Binder mutations against a Campylobacterales lipoprotein

The binder covers a patch of strands and loops, rich in tyrosine and flanked by lysines, on an ABC-type transport auxiliary lipoprotein component domain-containing protein from Campylobacterales. All structures and binding outcomes here come from computation, not from experiment.

Target, possibly one domain of the full protein: MKFFITTISISVLLTGCFTMHPSTHEYTILPSYIPSKQVTQSVNATLKLSSTRSITSLASTQFYYLKGTSTIGAYVYSRWADTPSAMIDRAVYSSLQNQELFSTLVSSTSNVTADLLLESDLNAFYHRFHDDSTSEGFIDITYRLINPKTKTTIATKRFIIIEPSPSKDAKGGVIALNQATHELSNQCIAWLNTSIKDSTWKK

Starting design, a 76-residue minibinder: GPQFPVALVLADGAIESTKLLEDPDVAEGDINYAIGYVKDELAKSTDPEKRRRLRRALRILKRQRRIVRRWKRRNR

A model of the two together, with the target as the first chain:
């Protein structure tokens, strides 16, 4: 009786995926549940909200902290679900939509010709720690309202938003930065409302 | 200023790197999270090699936590 030698071609499927991600907690920024209506009269215009630009260090999902004025580090086991710029864009877009300040609102991915552009530069999005053992959510962002037809800037404003953190850990920083993003959204809408109604942008 | 080591522990219990943090409260928070994570992985793992790595990681994290806590006591 012949022994049947089966040549086993071992297709070594390397079953080890060597991309071992550390266990991290992911956090997000949500707009407030129901923002208060502060706009009584809509502007008959299309606003395009451009993607927020940021410094390179903030162009990631890293959860940064700021120690004092100049030392930046990142939480080891806590991250954002999206980049700070993307989370801010979503929150401001949602607030603009809810307030109905403009008759039409479009995002950066739209090819629609807009009457107005809102551009921004994000300079800070940190859980900031002080030597007195306090900490806060810290946002620094500059917005520009632009008339694309005349290629002029209608208004520019730098927003520095600071909200106390309830605790000196990632969860406290998340609460503080959520509150700061909410306050930013409210101040940004109030600024847009005033800037557009005080201007002659349709000329 | 002071720097606080925090081990970055992977899902298999290996330490990928040790990060140096500049704030003692951030460091202690990250270390406490990592200790909780490692303890949970130990409770559900049966692989002897993974368990050995996890136990070593736990010893390192507890040492790192003592470093931070000692610094905080001296600088109250």

At the start, the binder's two strands and first helix gather around the target's Tyr75, Val76 and Tyr77. The loop after its first strand meets the target's Met20, while the loop after its second strand lies near the target's Tyr65, Lys67 and Phe129. All mutations are in the binder, and each mutant is built on and compared with the best design so far.

Mutant 1. Leu8Pro replaces a first-strand leucine that rests against the target's Pro22, Val76 and Tyr77. Predicted binding is essentially unchanged, and the mutation is not kept. The proline still touches the target's Pro22 and Val76, and binder Val6 picks up Tyr77, perhaps making up for the shorter side chain. Binder Asp12 loses contact with the target's Met20.

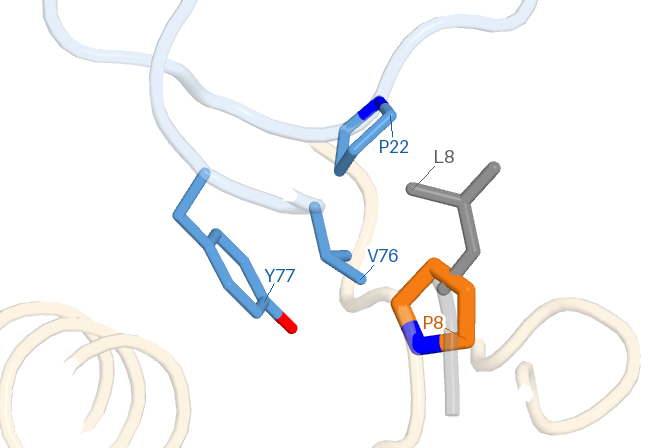
Leu8Pro beside the target's Pro22, Val76 and Tyr77, with the old side chain in gray, the new one in orange and target residues in blue. Each close-up shows one of several predicted models, with close polar atoms joined by dashes; the text goes by what most predictions agree on, which may be fewer bonds.

Mutant 2. Glu22Leu alters a loop residue that touches the target's Thr71 and hydrogen-bonds to its Tyr65 through both backbone and side chain. The mutation is predicted to leave binding about the same, so Glu22 stays. Leucine retains the backbone bond and the Thr71 contact, which suggests that the carboxylate's hydrogen bond adds little.

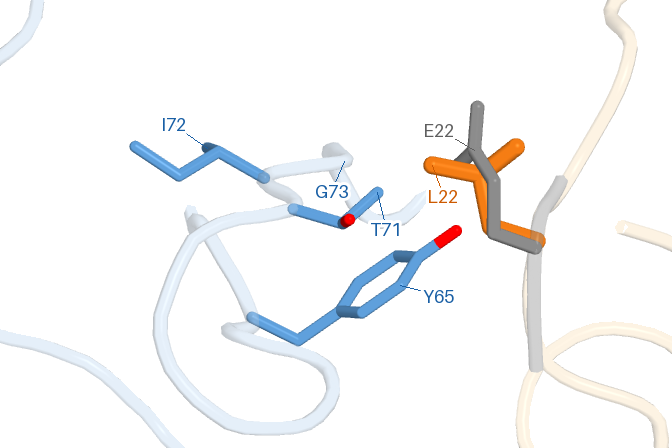
Glu22Leu with the target's Tyr65, Thr71, Ile72 and Gly73.

Mutant 3. Ala11Pro changes a loop alanine that only grazes the target's His21. It is predicted to boost binding, and this mutant becomes the best design so far. The proline lies against the target's Met20 and His21. Its ring probably adds nonpolar contact while steadying the binder's loop in a suitable shape.

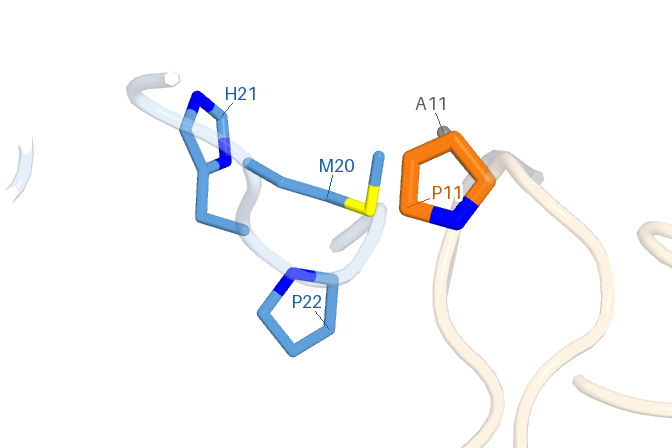
Ala11Pro with the target's Met20, His21 and Pro22.

Mutant 4. Glu22Pro/Asp30Glu/Lys50Arg combines a loop mutation with one in each helix. Glu22 bonds to the target's Tyr65, Asp30 sits against its Tyr75, Val76 and Tyr77 and bonds to the backbone of the last two, and Lys50 has no lasting contact. Together they are predicted to diminish binding sharply, and the set is dropped. Glu30 reproduces the aspartate's contacts, and Arg50 stays clear of the target. The new proline bonds through its backbone to the target's Lys67 instead of Tyr65, and binder Leu21 leaves Tyr65. The loop is thus a suspect, though this mutant cannot separate the mutations.

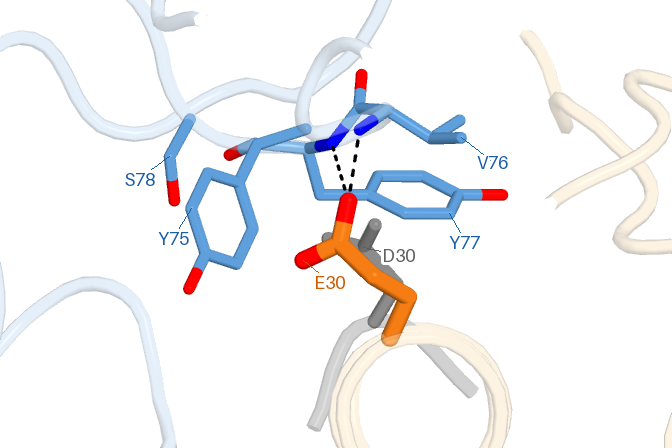
Asp30Glu with the target's Tyr75, Val76, Tyr77 and Ser78.

Mutant 5. Glu22Pro alone replaces the glutamate that contacts the target's Tyr65 and Thr71. This too is predicted to diminish binding greatly and is discarded, so the proline is enough to account for the previous loss. Again the backbone bond moves to the target's Lys67, and binder Leu21 comes off Tyr65. Since leucine is tolerated here, the likely trouble is proline's constrained backbone, which also lacks an amide hydrogen to donate.

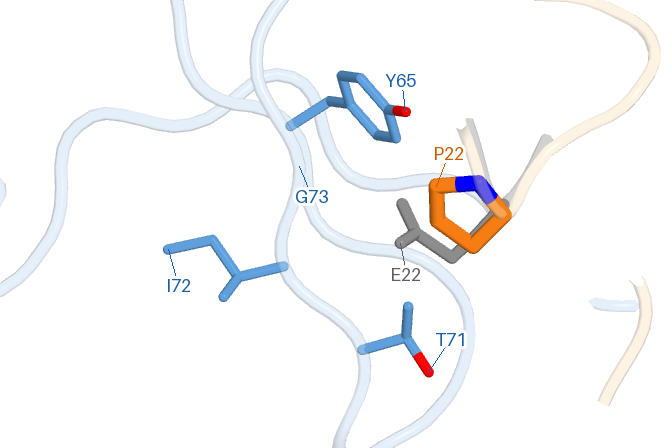
Glu22Pro with the target's Tyr65, Thr71, Ile72 and Gly73.

Mutant 6. Leu10Ile changes a loop leucine nestled against the target's Met20 and Pro22. Modest as it is chemically, the swap is predicted to diminish binding severely, and Leu10 is retained. The mutant cannot be placed reliably on the target. Branching next to the backbone may disturb this loop, but there are no new contacts to check that against.

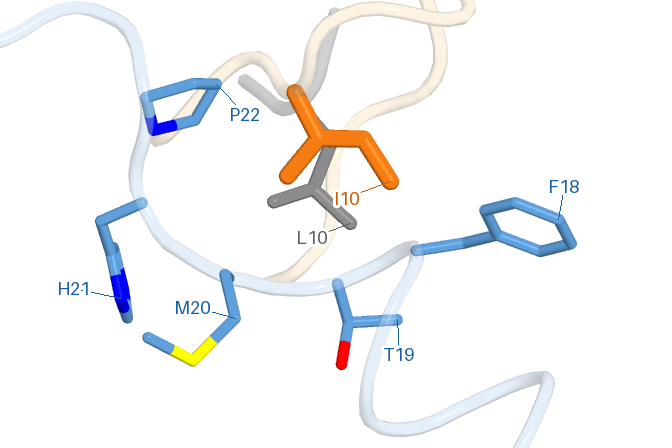
Leu10Ile with the target's Met20, His21 and Pro22.

Mutant 7. Leu8Lys/Ala34Lys/Tyr37Arg puts positive charges at three positions. Leu8 touches the target's Pro22, Val76 and Tyr77, while on the first helix Ala34 touches its Tyr77 and Tyr37 its Ser23. The combination is predicted to diminish binding heavily and goes no further. No dependable binding position emerges. Long, charged side chains plausibly suit this largely nonpolar patch poorly, although no single mutation can be blamed.

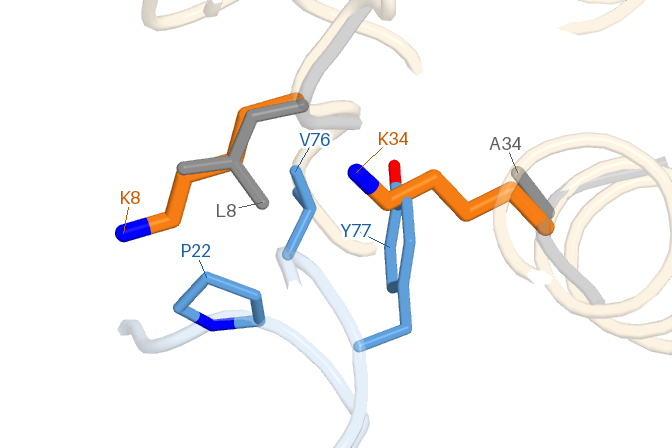
Leu8Lys and Ala34Lys laid onto the earlier design's pose, with the target's Pro22, Val76 and Tyr77.

Mutant 8. Val9Thr alters a first-strand residue whose backbone hydrogen-bonds to the target's Tyr77. The mutation is predicted to diminish binding steeply, so the valine stays. The complex has no convincing arrangement, and the old contact does not explain why, since threonine could make the same bond. Its hydroxyl may unsettle nonpolar packing that holds the strand in place.

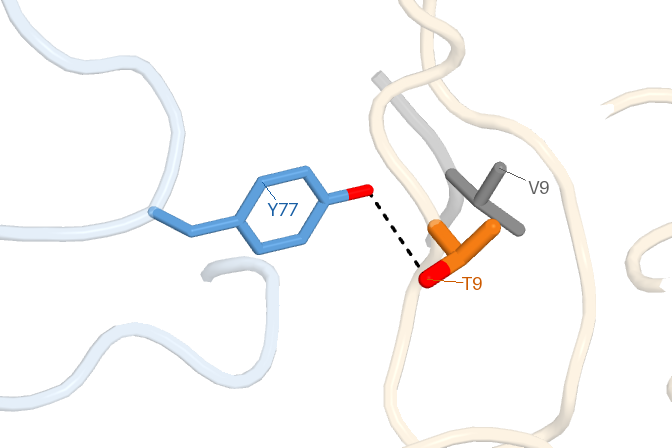
Val9Thr beside the target's Tyr77.

Mutant 9. Ala7Tyr/Asp23Ile/Val26Trp introduces larger residues in strand, loop and helix. Ala7 makes a backbone bond to the target's Tyr77, Asp23 touches its Phe129 and forms a salt bridge with its Lys67, and Val26 fits against its Tyr65, Tyr75 and Phe129. The trio is predicted to diminish binding drastically and is rejected. The binder's placement becomes uncertain. Crowding by the new rings, loss of the salt bridge, or both could be responsible.

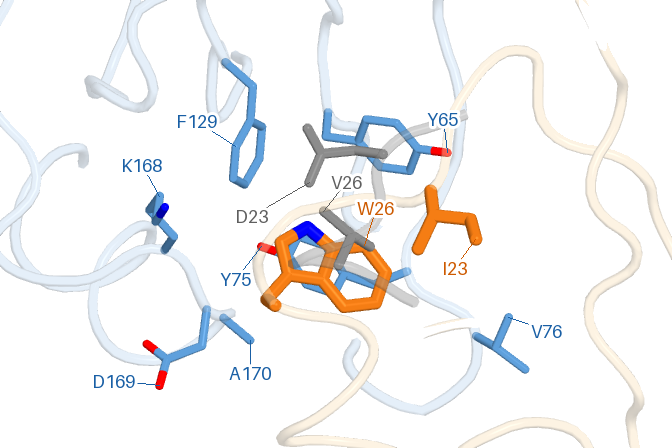
Val26Trp and Asp23Ile laid onto the earlier design's pose, near the target's Tyr65, Tyr75, Phe129 and Lys168.

Mutant 10. Asp23Phe replaces only the loop aspartate that pairs with the target's Lys67 and touches its Phe129. By itself it is predicted to diminish binding greatly, and it is not kept. The ring lies against the target's Tyr65, Lys67 and Phe129, but the salt bridge is gone. Binder Leu21 and Glu22 also lose their hold on the target's Tyr65 and Thr71. A small acid apparently serves this loop better than extra aromatic surface.

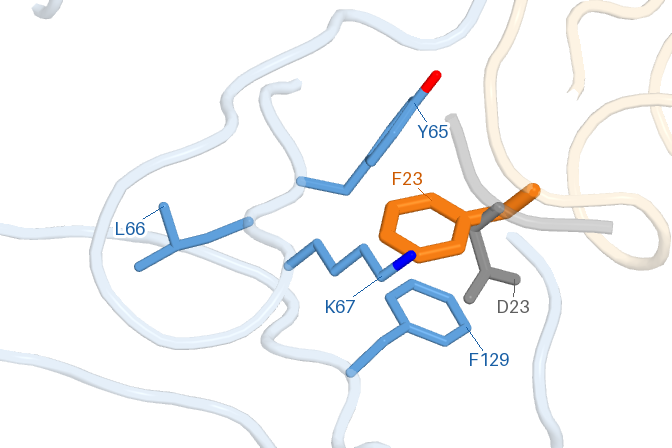
Asp23Phe with the target's Tyr65, Leu66, Lys67 and Phe129.

Mutant 11. Lys19Gln/Asp30Glu/Lys50Arg changes a second-strand lysine touching the target's Val76, the aspartate bonded to the backbone of its Val76 and Tyr77, and a second-helix lysine with no regular contact. The set is predicted to boost binding and is carried forward with Pro11 as the best design so far. Gln19 and Glu30 keep their predecessors' contacts, and Arg50 reaches the target's Met20. Binder Val9 and Glu22 gain backbone bonds to the target's Ser23 and Lys67, respectively. Binder Pro11 gains the target's Pro22, which Leu8 and Leu10 give up, and Leu10 also leaves Met20. The benefit may come from this resettling of the interface, and it cannot be assigned to one mutation.

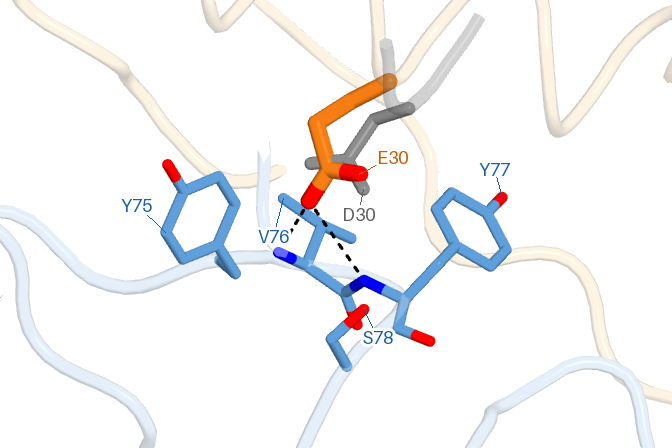
Asp30Glu with the target's Tyr75, Val76, Tyr77 and Ser78.

Mutant 12. Pro11Phe replaces the proline now resting on the target's Met20 and Pro22. It is predicted to diminish binding sharply, so the proline remains. Phenylalanine merely brushes the target's Pro22, and binder Glu22 and Tyr37 lose hydrogen bonds to the target's Lys67 and His21. With alanine also ranking below proline, the position seems to reward proline's compact, rigid shape rather than bulk.

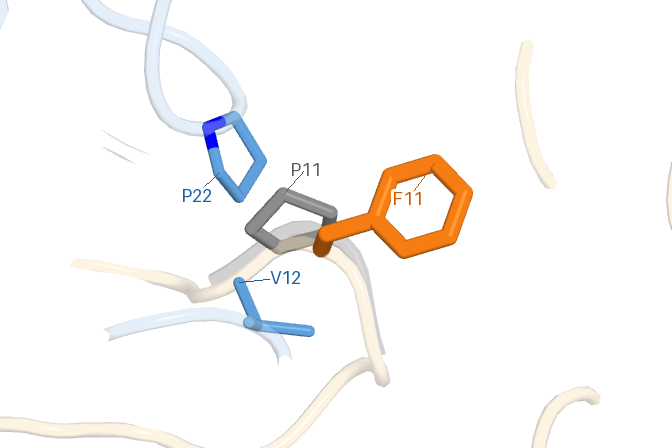
Pro11Phe, with the old binder laid onto the new pose, near the target's Val12 and Pro22.

Mutant 13. Leu8Val/Leu10Phe/Arg50Glu changes residues that respectively touch the target's Val76 and Tyr77, skim its Ser23, and lie against its Met20. These mutations are predicted to diminish binding strongly and are set aside. Phe10 spreads over the target's Met20, His21 and Pro22, but Val8 trades Val76 and Tyr77 for Pro22, and Glu50 has no stable contact. The binder's backbone bonds to the target's Ser23 and Lys67 also disappear. The new packing probably fails to offset these losses, though each mutation's share is unknown.

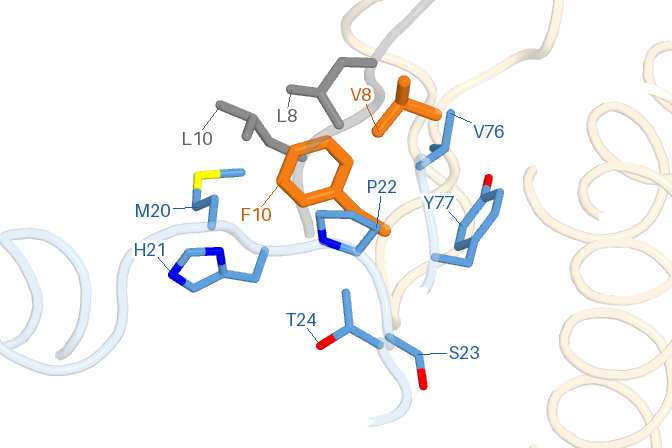
Leu8Val and Leu10Phe with the target's Met20, His21, Pro22, Val76 and Tyr77.

Mutant 14. Leu8Arg/Pro11Ala/Asp23Arg alters the leucine on the target's Val76 and Tyr77, the proline on its Met20 and Pro22, and the aspartate now bridging its Lys67 and Lys168. The mutant is predicted to diminish binding by a wide margin and is discarded. Arg8 comes close to the target's Arg79, Arg23 comes close to its Lys168 with the salt bridges gone, and Ala11 hardly reaches its His21. Charge repulsion and lost packing probably both contribute.

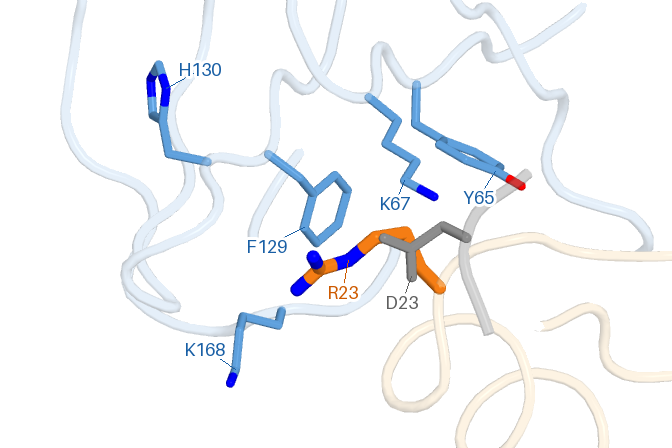
Asp23Arg with the target's Tyr65, Lys67, Phe129 and Lys168.

Mutant 15. Val6Ala/Glu30Asp/Lys44Arg shortens a valine touching the target's Val76 and the glutamate bonded to the backbone of its Val76 and Tyr77, and replaces a first-helix lysine at the fringe of its His21. Together they are predicted to diminish binding severely, and none is kept. No trustworthy pose results, so the cause stays open. Packing around the target's Val76 may be thinner, but Asp30 makes the same bonds as Glu30 in earlier designs.

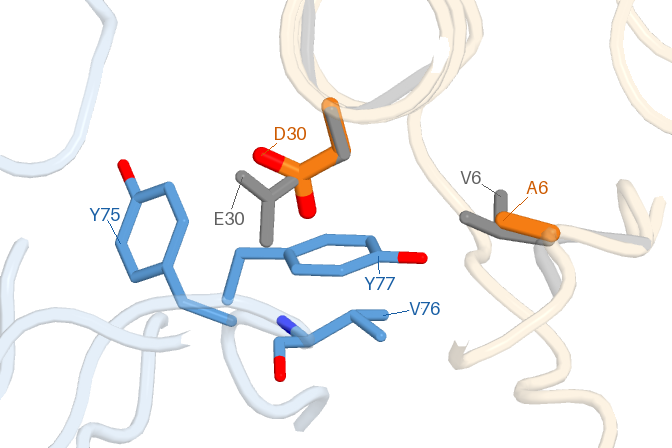
Glu30Asp and Val6Ala laid onto the earlier design's pose, with the target's Tyr75, Val76 and Tyr77.

Mutant 16. Leu21Ile/Glu22Asn/Tyr33Ser changes a leucine on the target's Val76, the glutamate contacting its Lys67 and Thr71, and a first-helix tyrosine that rests on its Ser23, His25 and Tyr77 and hydrogen-bonds to the first two. The set is predicted to diminish binding and is not adopted. Ile21 keeps the Val76 contact, and Asn22 adds bonds to the target's Tyr65 and the backbone of Ile72. Ser33, however, falls out of contact, and binder Val6, Pro11 and Tyr37 each lose an interaction. Removing the tyrosine is a plausible cause, though it is not tested alone.

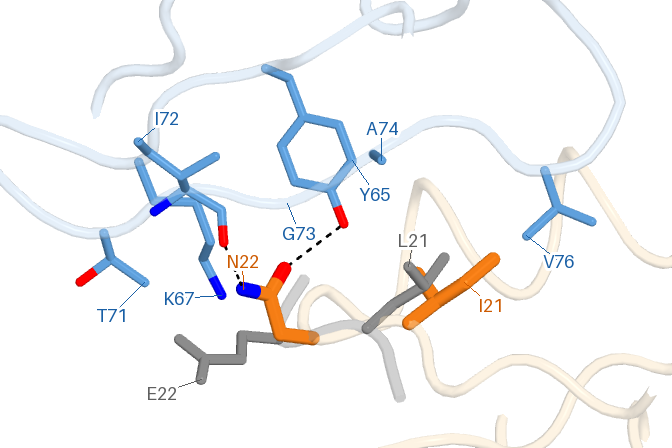
Glu22Asn and Leu21Ile with the target's Tyr65, Lys67, Thr71, Ile72 and Val76.

The best design overall is mutant 11, which carries Ala11Pro/Lys19Gln/Asp30Glu/Lys50Arg. Its interface is modelled with confidence, and these mutations are predicted to boost binding greatly over the start.

Final design: GPQFPVALVLPDGAIESTQLLEDPDVAEGEINYAIGYVKDELAKSTDPERRRRLRRALRILKRQRRIVRRWKRRNR

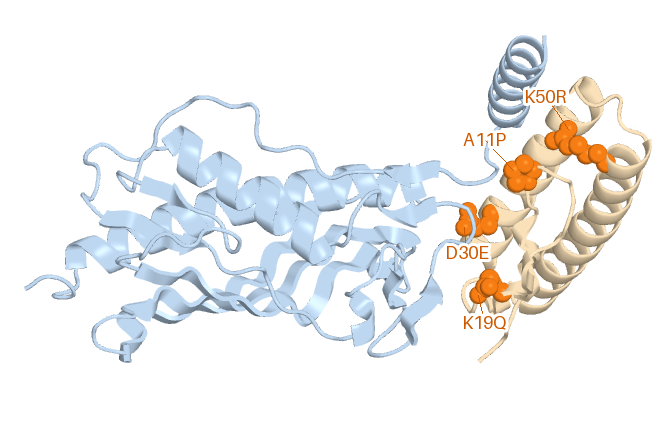
The whole final complex, with the target in pale blue, the binder in pale orange and side chains that differ from the start as orange spheres.

The predictions favor a binder that surrounds the target's Val76 and Tyr77 with nonpolar side chains (Val6, Leu8, Leu21 and Ala34), makes backbone bonds to Tyr77 from Ala7 and Val9, and offers an acid at position 30 to the target's backbone. Toward the target's Met20 to His25, they favor proline at binder position 11, leucine at 10 and valine at 9. Binder Tyr33, Tyr37 and Arg50 also cover that stretch, though evidence for them, and for Gln19, comes only from combined mutations. On the other flank, the favored arrangement has binder Asp23 and Asp25 facing the target's Lys67 and Lys168, with a compact Val26 against its aromatic rings.

The predictions argue against proline at binder position 22, isoleucine at 10, threonine at 9 and phenylalanine at 11 or 23. Less directly, they discourage positive charge at 8 or 23, where the target presents positive charges of its own.